The target is an Rpn family recombination-promoting nuclease/putative transposase from Clostridia.

Target sequence: MSDIFMRNVFKKRECLEYVLQVIMEKQDLHVIDQVIQKDYKNLQGRSAVMDCVARDSTGKQFDVEIQQDNEGASPKRARYHSGLMDMNTLNPGQDFEELPESYVIFITRDDILGYGLPIYHIDRQIKELNEAFQDEAHIIYVNSRKQDDTELGKLMHDLHCKKADEMHSPILAKRVYELKETQKGVELMCHEMEKIYSEGMESGEKRGIEMGELKAKKETILSLAEMGIPVNKIAKAVNLSEKDVQKWIDENLCVAK

Starting binder: QDFTITAERVSDGSDGYYKYRVTLDIDGKTRTLYPRIKKSGKDDDALIRRAKFIALNVLYLLS

Predicted complex (target, then binder):
């Protein structure tokens, strides 16, 4: 499933809550607040938009990132996200002990860390003592390629499913069916796509507008090609040359499924 | 034998949005979506192209 689609799945709180319950191995984890596509500001440096931000009933904070590209899931990016969450959590005058326990979770298409594990828990340690530093800042990498017969593996399988009836989780299956098969769900997806297109135009640069339109045309080309539409018809539909369309198909559909 | 994609405006825009009926026909199988486009200063051809792009991308996400 695409990043855009999965973010809309997680707009239903119980879906993100279920994902966190499985990853954290805590069935009683309860999400009390969430923001999808949270914009974290840094007035002096780099800002970031986080895919799914949640807070549970015990005060823990979560950033759940769904990453299809290895470059989007680097360890330094995970560190930067953790820092941005902290800087946006404490107000002037608050004690540093008021920082909540935080989790930055990357769900990746490939095994980024490369040790064949389904999940990696990363915490700071005091090297001399071999003991936890207890800063309550955690990073988790989840390898979605591992789809074994565990609860985590079943969840990873479901995140790769195209059809609701092939999914193990009733909660996720219900949401996927709602978005794909109901009139309200389809209308919601149309609204979200218009928002994405409008934000690309509104971000305000002539160059930004051109890149946003190019990205949208590329996604459309790949969709039509996967449906078996001839290149000449695709080119007409997206108002590009057949040469450009063929180049993009060759660059992207050579990836095996 | 081919696919076609057509779009037509089906609202007058009194609420600040135009509603489009976008129809995709592939080998006699028809799929219809109704994207809503915020009114702007762009011409009708630009808005129709936007409606078609939105519909195509949504159909891809749903496939």
């Amino acid at each position: 499933m695409s990043d855009i689609f999965m973010r809309n799945v997680f707009k239903k709180r119980e879906c993100l809550e279920y994902v966190l319950q499985v990853i954290m191995e805590k069935q009683d984890l309860h999400v009390i607040d969430q923001v999808i596509q949270k914009d974290y500001k840094n007035l002096q440096g780099r800002s970031a938009v986080m895919d799914c931000v949640a807070r549970d009933s015990t005060g823990k904070q979560f950033d759940v990132e769904i990453q299809q590209d290895n470059e989007g899931a680097s360890p330094k990016r995970a560190r930067y996200h953790s820092g941005l969450m902290d800087m946006n959590t404490l107000n002037p005058g608050q004690d540093f002990e008021e920082l909540p326990e935080s989790y930055v979770i990357f769900i990746t298409r490939d095994d980024i860390l490369g040790y064949g594990l389904p999940i990696y828990h990363i915490d700071r340690q005091i090297k001399e003592l071999n003991e936890a530093f207890q800063d309550e800042a955690h990073i988790i990498y989840v390898n979605s390629r591992k789809q074994d017969d565990t609860e985590l593996g079943k969840l990873m399988h479901d995140l790769h499913c195209k059809k609701a009836d092939e999914m193990h989780s009733p909660i996720l299956a219900k949401r996927v069916y709602e978005l794909k098969e109901t009139q309200k769900g389809v209308e919601l997806m149309c609204h979200e796509m218009e928002k994405i297109y409008s934000e690309g135009m509104e971000s305000g640069e002539k160059r930004g507008i051109e890149m946003g339109e190019l990205k949208a045309k590329k996604e459309t080309i790949l969709s039509l090609a996967e449906m078996g539409i001839p290149v000449n018809k695709i080119a007409k539909a997206v108002n590009l040359s057949e040469k450009d369309v063929q180049k993009w198909i060759d660059e992207n559909l050579c990836v095996a499924k | 034998q081919d696919f076609t994609i057509t779009a037509e405006r089906v609202s007058d825009g009194s609420d600040g949005y135009y509603k489009y009926r976008v129809t995709l026909d592939i080998d006699g199988k028809t799929r219809t979506l109704y994207p809503r486009i915020k009114k702007s200063g762009k011409d009708d051809d630009a808005l129709i192209r936007r409606a078609k792009f939105i519909a195509l991308n949504v159909l891809y996400l749903l496939s």

Every structure and effect described here was computed rather than measured, with each mutant judged on its predicted interface.

## Mutant 1: Phe53Met and Leu62Ile

In the binder's helix, Phe53 only grazed the target's Thr220, while Leu62 lay against Lys180 and Val186. The predicted verdict was beneficial, and this mutant became the baseline. Ile62 kept the same partners, and Met53 settled against the target's Tyr197, Ala216 and Lys217. Flexible methionine may fit that surface more easily, though the two changes were not separated.

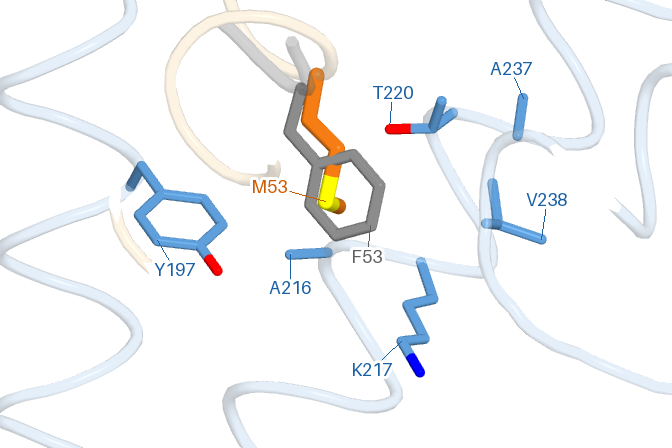
Phe53Met near the target's Tyr197, Ala216 and Lys217, with the old side chain gray, the new one orange and target residues blue. Each close-up shows one of several predicted models, with close polar atoms joined by dashes; only those that persist from model to model count as bonds in the text.

## Mutant 2: Leu33Lys and Leu56Phe

Leu33, on the binder's third strand, touched the target's Val186 and Cys190, and the helix's Leu56 touched Thr220 and Leu224. Predicted affinity was badly compromised, so the baseline stayed. No reliable pose emerged. A charge on a nonpolar patch or an oversized ring could have been responsible.

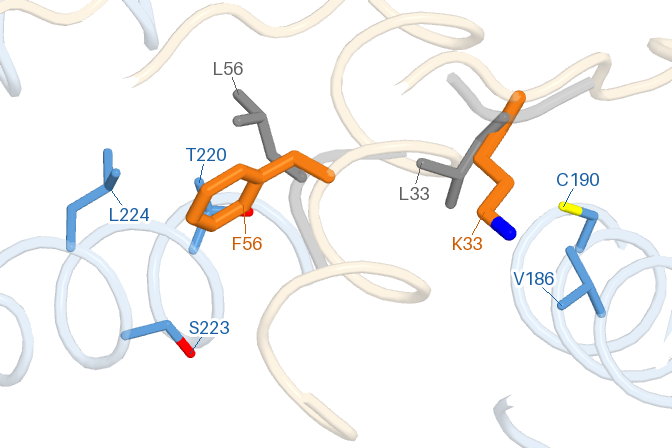
Leu33Lys and Leu56Phe with the target's Val186, Cys190, Thr220 and Leu224.

## Mutant 3: Arg36Lys and Ile37Val

Both old residues, on the binder's fourth strand, just brushed the target's Glu194. Modelled binding was essentially unaffected, and neither change was kept. The replacements brushed Glu194 too, so these conservative swaps probably had little to disturb.

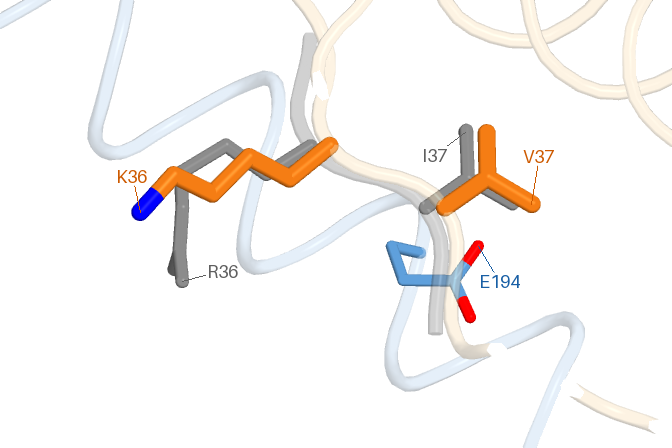
Arg36Lys and Ile37Val beside the target's Glu194.

## Mutant 4: Phe3Tyr, Leu59Arg and Ile62Met

Phe3, on the binder's first strand, rested on the target's Ile229 and Lys233. In the helix, Leu59 met the target's Met227, and Ile62 met Lys180 and Val186. The trio was predicted to be strongly detrimental and was dropped. Tyr3 and Met62 kept their partners, with Tyr3 adding a backbone hydrogen bond at Lys233, but Arg59 hardly reached Met227. Trading that nonpolar contact for a charge was one plausible cost.

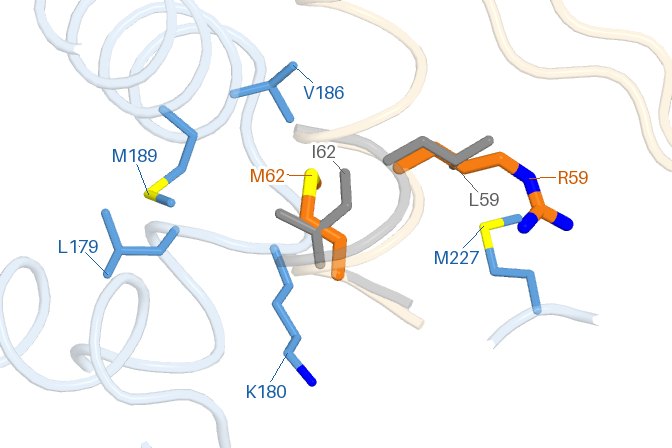
Ile62Met and Leu59Arg with the target's Lys180, Val186 and Met227.

## Mutant 5: Val58Ile and Leu61Met

Both helix residues touched the target's Met189 and Met193, with Val58 also reaching Cys190 and Leu61 reaching Ile4. Computed affinity fell sharply, leaving the baseline in place. Ile58 lost Met193, and Met61 left both methionines to lie against the target's Ile4 and Phe5. The extra carbon at 58 may have crowded a snug site.

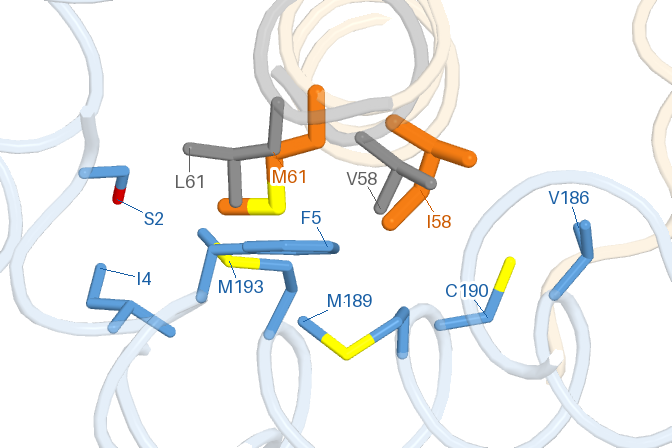
Val58Ile and Leu61Met among the target's Ile4, Phe5, Met189, Cys190 and Met193.

## Mutant 6: Phe3Tyr, Ile37Val and Tyr60Glu

The binder's Phe3 lay on the target's Ile229 and Lys233, and Ile37 skimmed Glu194. Tyr60, in the helix, leaned on the target's Ser223 and Glu226 and hydrogen-bonded to the latter. Predicted binding was worse, and the changes were discarded. Val37 still skimmed Glu194, but neither Tyr3 nor Glu60 held a stable contact. Glutamate may have been a poor substitute for a ring next to an acidic partner.

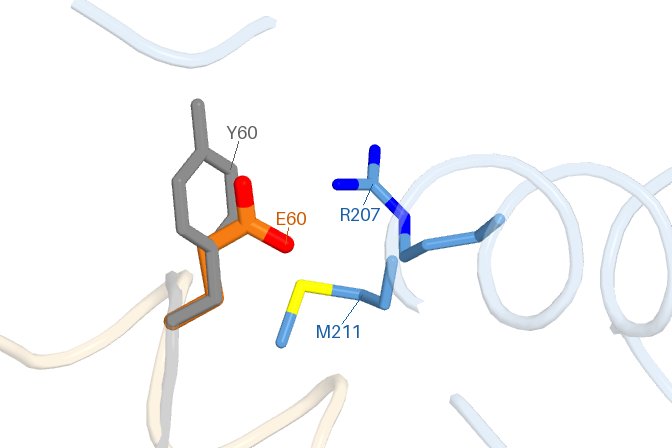
Tyr60Glu, with the old binder laid onto the new pose, and the target's Arg207 and Met211.

## Mutant 7: Gln1Glu and Arg36Tyr

The binder's first residue made a backbone hydrogen bond to the target's Lys233, and Arg36 grazed Glu194. The modelled effect was detrimental, so the baseline stood. Glu1 kept the bond, and Tyr36 only brushed the target's Glu187 and Glu194. The binder's Met53 lost Tyr197 and its Ile54 lost Cys190, suggesting that the helix had shifted.

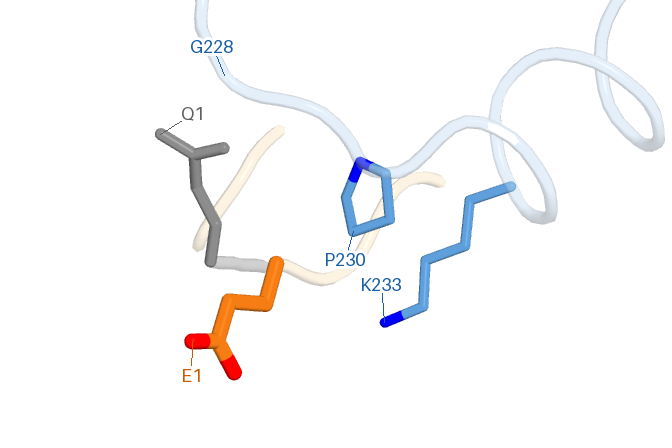
Gln1Glu near the target's Gly228, Pro230 and Lys233.

## Mutant 8: Met53Phe, Leu61Phe and Ile62Leu

The binder's Met53 touched the target's Tyr197, Ala216 and Lys217. Leu61 touched Ile4, Met189 and Met193, and Ile62 touched Lys180 and Val186. Expected affinity was severely compromised, and nothing was carried forward. All three sites kept their partners, and Phe61 added the target's Ser2 and Phe5. The contacts did not readily explain the drop, although two of the changes undid mutant 1.

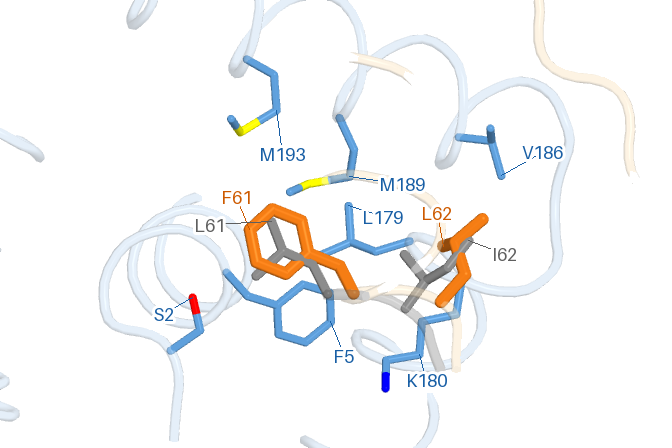
Leu61Phe and Ile62Leu with the target's Phe5, Lys180, Val186, Met189 and Met193.

## Mutant 9: Leu33Val and Arg50Glu

The binder's Leu33 covered the target's Val186 and Cys190. Arg50, in the helix, formed a salt bridge with the target's Glu194 and lay against Tyr197. Predicted binding barely moved, and the baseline was retained. Val33 held only Cys190, while Glu50 kept Tyr197, lost the bridge and sat near the target's like-charged Glu213. Either the bridge mattered little or new contacts elsewhere compensated.

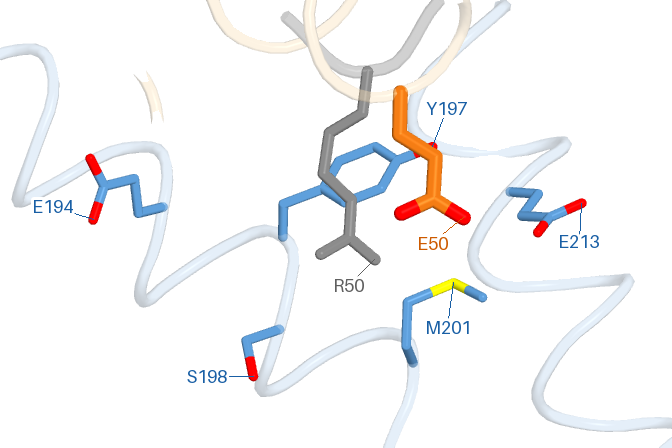
Arg50Glu with the target's Glu194, Tyr197 and Glu213.

## Mutant 10: Arg36Gln, Ile54Val and Asn57Asp

The binder's Arg36 grazed the target's Glu194, and Ile54 sat on Cys190, Met193 and Glu194. Asn57, in the helix, touched Met193 and hydrogen-bonded to the target's Thr220 and Ser223. The computed verdict was beneficial, making this the new baseline.

Gln36 stayed peripheral, Val54 exchanged Glu194 for the target's Tyr197, and Asp57 moved a hydrogen bond from Thr220 to Tyr197. Carboxylates accept hydrogen bonds well from hydroxyls, and the smaller valine may have eased the fit, but no single change could be credited.

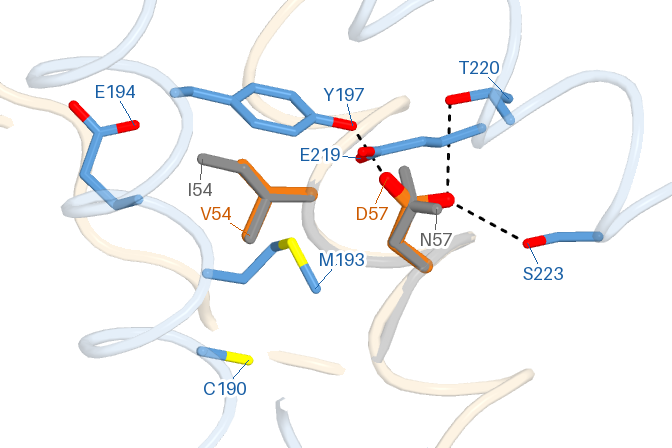
Asn57Asp and Ile54Val with the target's Cys190, Met193, Tyr197, Thr220 and Ser223.

## Mutant 11: Met53Trp and Ile62Trp

The binder's Met53 now touched the target's Tyr197 and Thr220, while Ile62 remained on Lys180 and Val186. Predicted affinity declined, and both changes were dropped. Trp53 reached the target's Ile221 and Val238, and Trp62 found a different patch including Phe5, Cys161 and Val176. The binder's Leu56 and Val58 lost Leu224 and Met193, respectively, so the big rings may have displaced the helix.

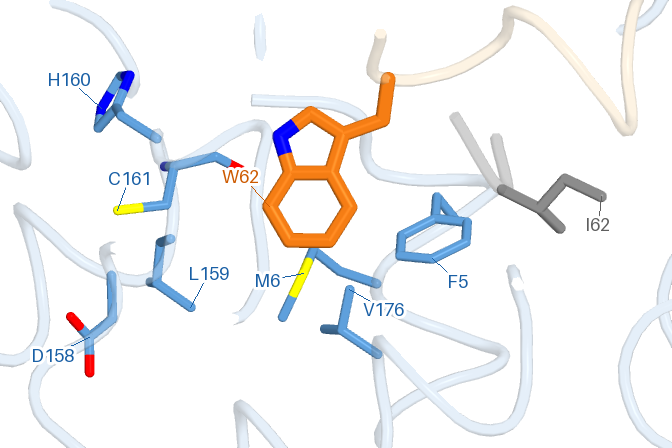
Ile62Trp, with the old binder laid onto the new pose, near the target's Phe5, Cys161 and Val176.

## Mutant 12: Lys52Arg and Leu61Met

In the binder's helix, Lys52 had no lasting contact, and Leu61 touched the target's Ile4 and Met193. Modelled binding was better, and this mutant took over as the baseline.

Arg52 lay against the target's Ala237 and hydrogen-bonded to the backbone of Lys236 and Ala237, a job suited to arginine's several donors. Met61 touched the target's Ile4 and Phe5, as in mutant 5. That earlier loss may therefore have come from Val58Ile, although the backgrounds differed.

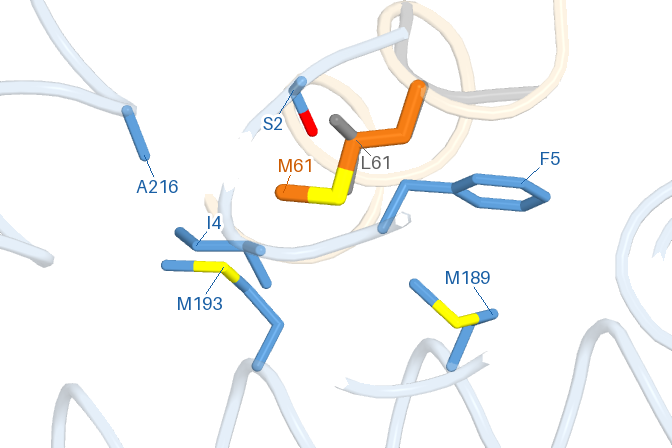
Leu61Met with the target's Ile4, Phe5 and Met193.

## Mutant 13: Met53Phe and Ile62Leu

The binder's Met53 contacted the target's Tyr197, Lys217, Thr220 and Val238, and Ile62 contacted Lys180. Restoring the starting residues was predicted to be detrimental, so the baseline held. Phe53 kept those partners, and Leu62 added the target's Phe5 and Val186. The result agreed with mutant 1, though the contacts at these sites offered no clear reason.

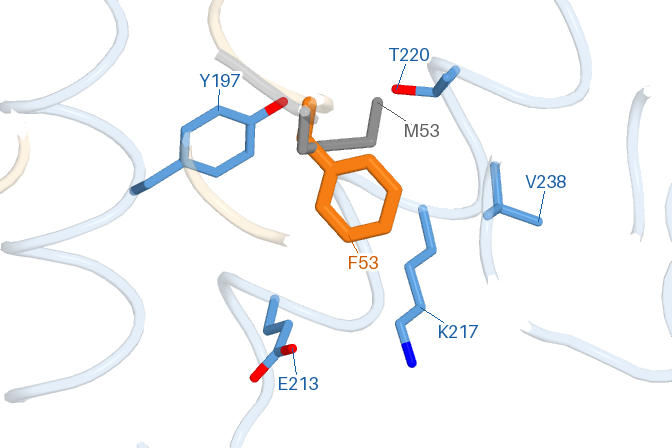
Met53Phe with the target's Tyr197, Lys217, Thr220 and Val238.

## Mutant 14: Ser40Gly and Ile62Val

Ser40, in a binder loop, made no steady contact, and Ile62 rested on the target's Lys180. Computed affinity was compromised, and the pair was set aside. Gly40 remained unengaged and Val62 kept Lys180, but the binder's Arg52 lost its bond to Ala237. A looser loop or a smaller side chain at 62 could have unsettled the fit.

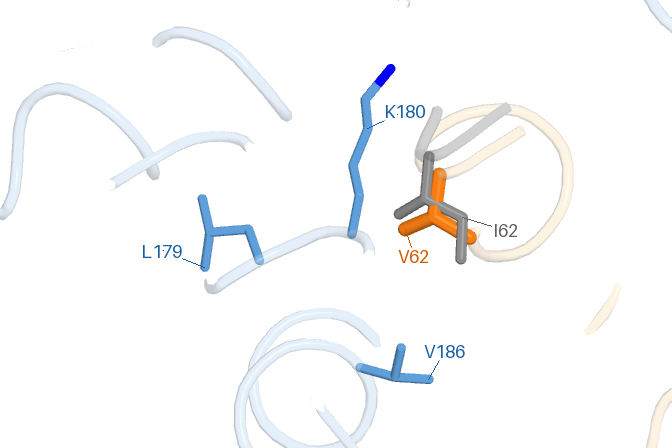
Ile62Val near the target's Leu179, Lys180 and Val186.

## Mutant 15: Tyr17Asp, Leu33Glu and Ile62Val

Tyr17, on the binder's second strand, brushed the target's His191 and Glu194. Leu33 lay on the target's Val186 and Ile62 on Lys180. Predicted binding was far worse, and the baseline stayed. The complex had no dependable pose. As in mutant 2, a charge at 33 was a suspect, and Asp17 may also have been repelled by Glu194.

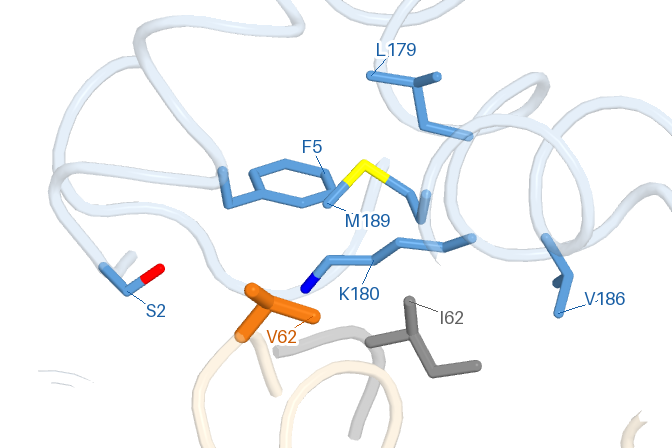
Ile62Val, with the mutant laid onto the earlier design's pose, near the target's Phe5, Lys180 and Val186.

## Mutant 16: Phe3Leu and Leu33Asn

The binder's Phe3 spanned the target's Leu224, Ile229, Lys233 and Ala237, and Leu33 sat on Val186. The modelled verdict was strongly detrimental, and neither change survived. Leu3 held only Ile229, and Asn33 scarcely touched Val186. Two nonpolar patches lost cover at once, which probably explained the drop.

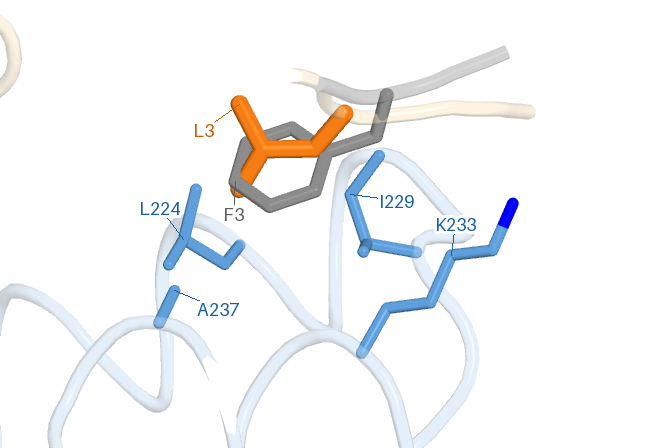
Phe3Leu with the target's Leu224, Ile229, Lys233 and Ala237.

## Mutant 17: Pro35Ser and Gln36Leu

Pro35, in a binder loop, pressed on the target's Cys190, while Gln36 skimmed Glu194. Expected affinity dropped steeply, leaving the baseline unchanged. Ser35 hardly met Cys190, Leu36 only brushed the target's His191 and Glu194, and the binder's Arg52 lost its bond to Ala237. Proline may have supplied both a nonpolar contact and useful rigidity.

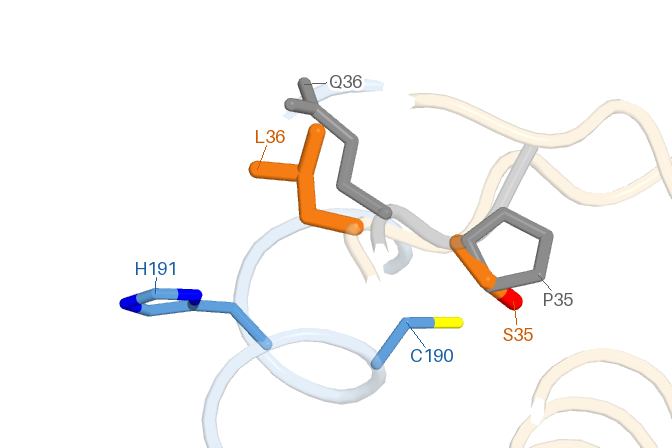
Pro35Ser and Gln36Leu beside the target's Cys190 and His191.

## What the target wants from a binder

The best design was mutant 12, which carried Arg36Gln, Lys52Arg, Phe53Met, Ile54Val, Asn57Asp, Leu61Met and Leu62Ile. It had a confidently modelled interface and was predicted to bind far better than the start.

Final binder: QDFTITAERVSDGSDGYYKYRVTLDIDGKTRTLYPQIKKSGKDDDALIRRARMVALDVLYMIS

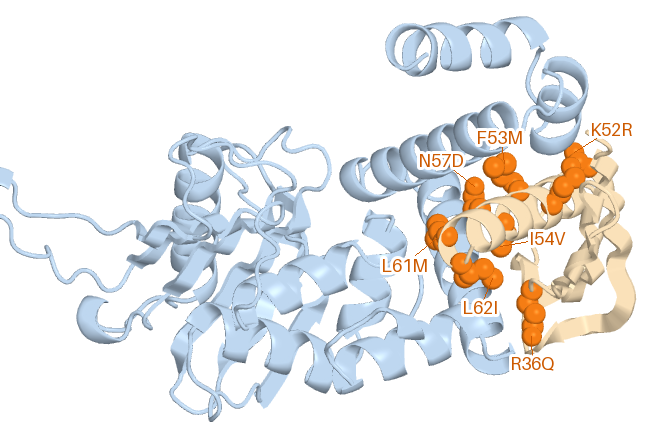
The whole final complex, with the target pale blue, the binder pale orange and side chains that differ from the start as orange spheres.

The predictions favored a binder helix with modestly sized nonpolar side chains. Val54 and Val58 covered the target's stretch from Met189 to Tyr197, Met53 lay between Tyr197 and Val238, Met61 met Ile4 and Phe5, and Ile62 met Lys180. Polar groups fitted where they had partners: the binder's Asp57 with the hydroxyls of Tyr197 and Thr220, and its Arg52 with the backbone of Lys236 and Ala237.

Around that core, the predictions favored keeping the binder's Phe3 on the target's Leu224 and Ile229, a nonpolar residue at 33 and proline at 35 over Val186 and Cys190, and Tyr60 beside Ser223.

Most changes came in groups, so the warnings are inferences. The predictions argued against polar or charged replacements at binder positions 33, 35 and 59, an acid at 60, and large rings at 53, 56, 61 and 62. Gaining contacts with a bigger side chain was no guarantee of better predicted binding.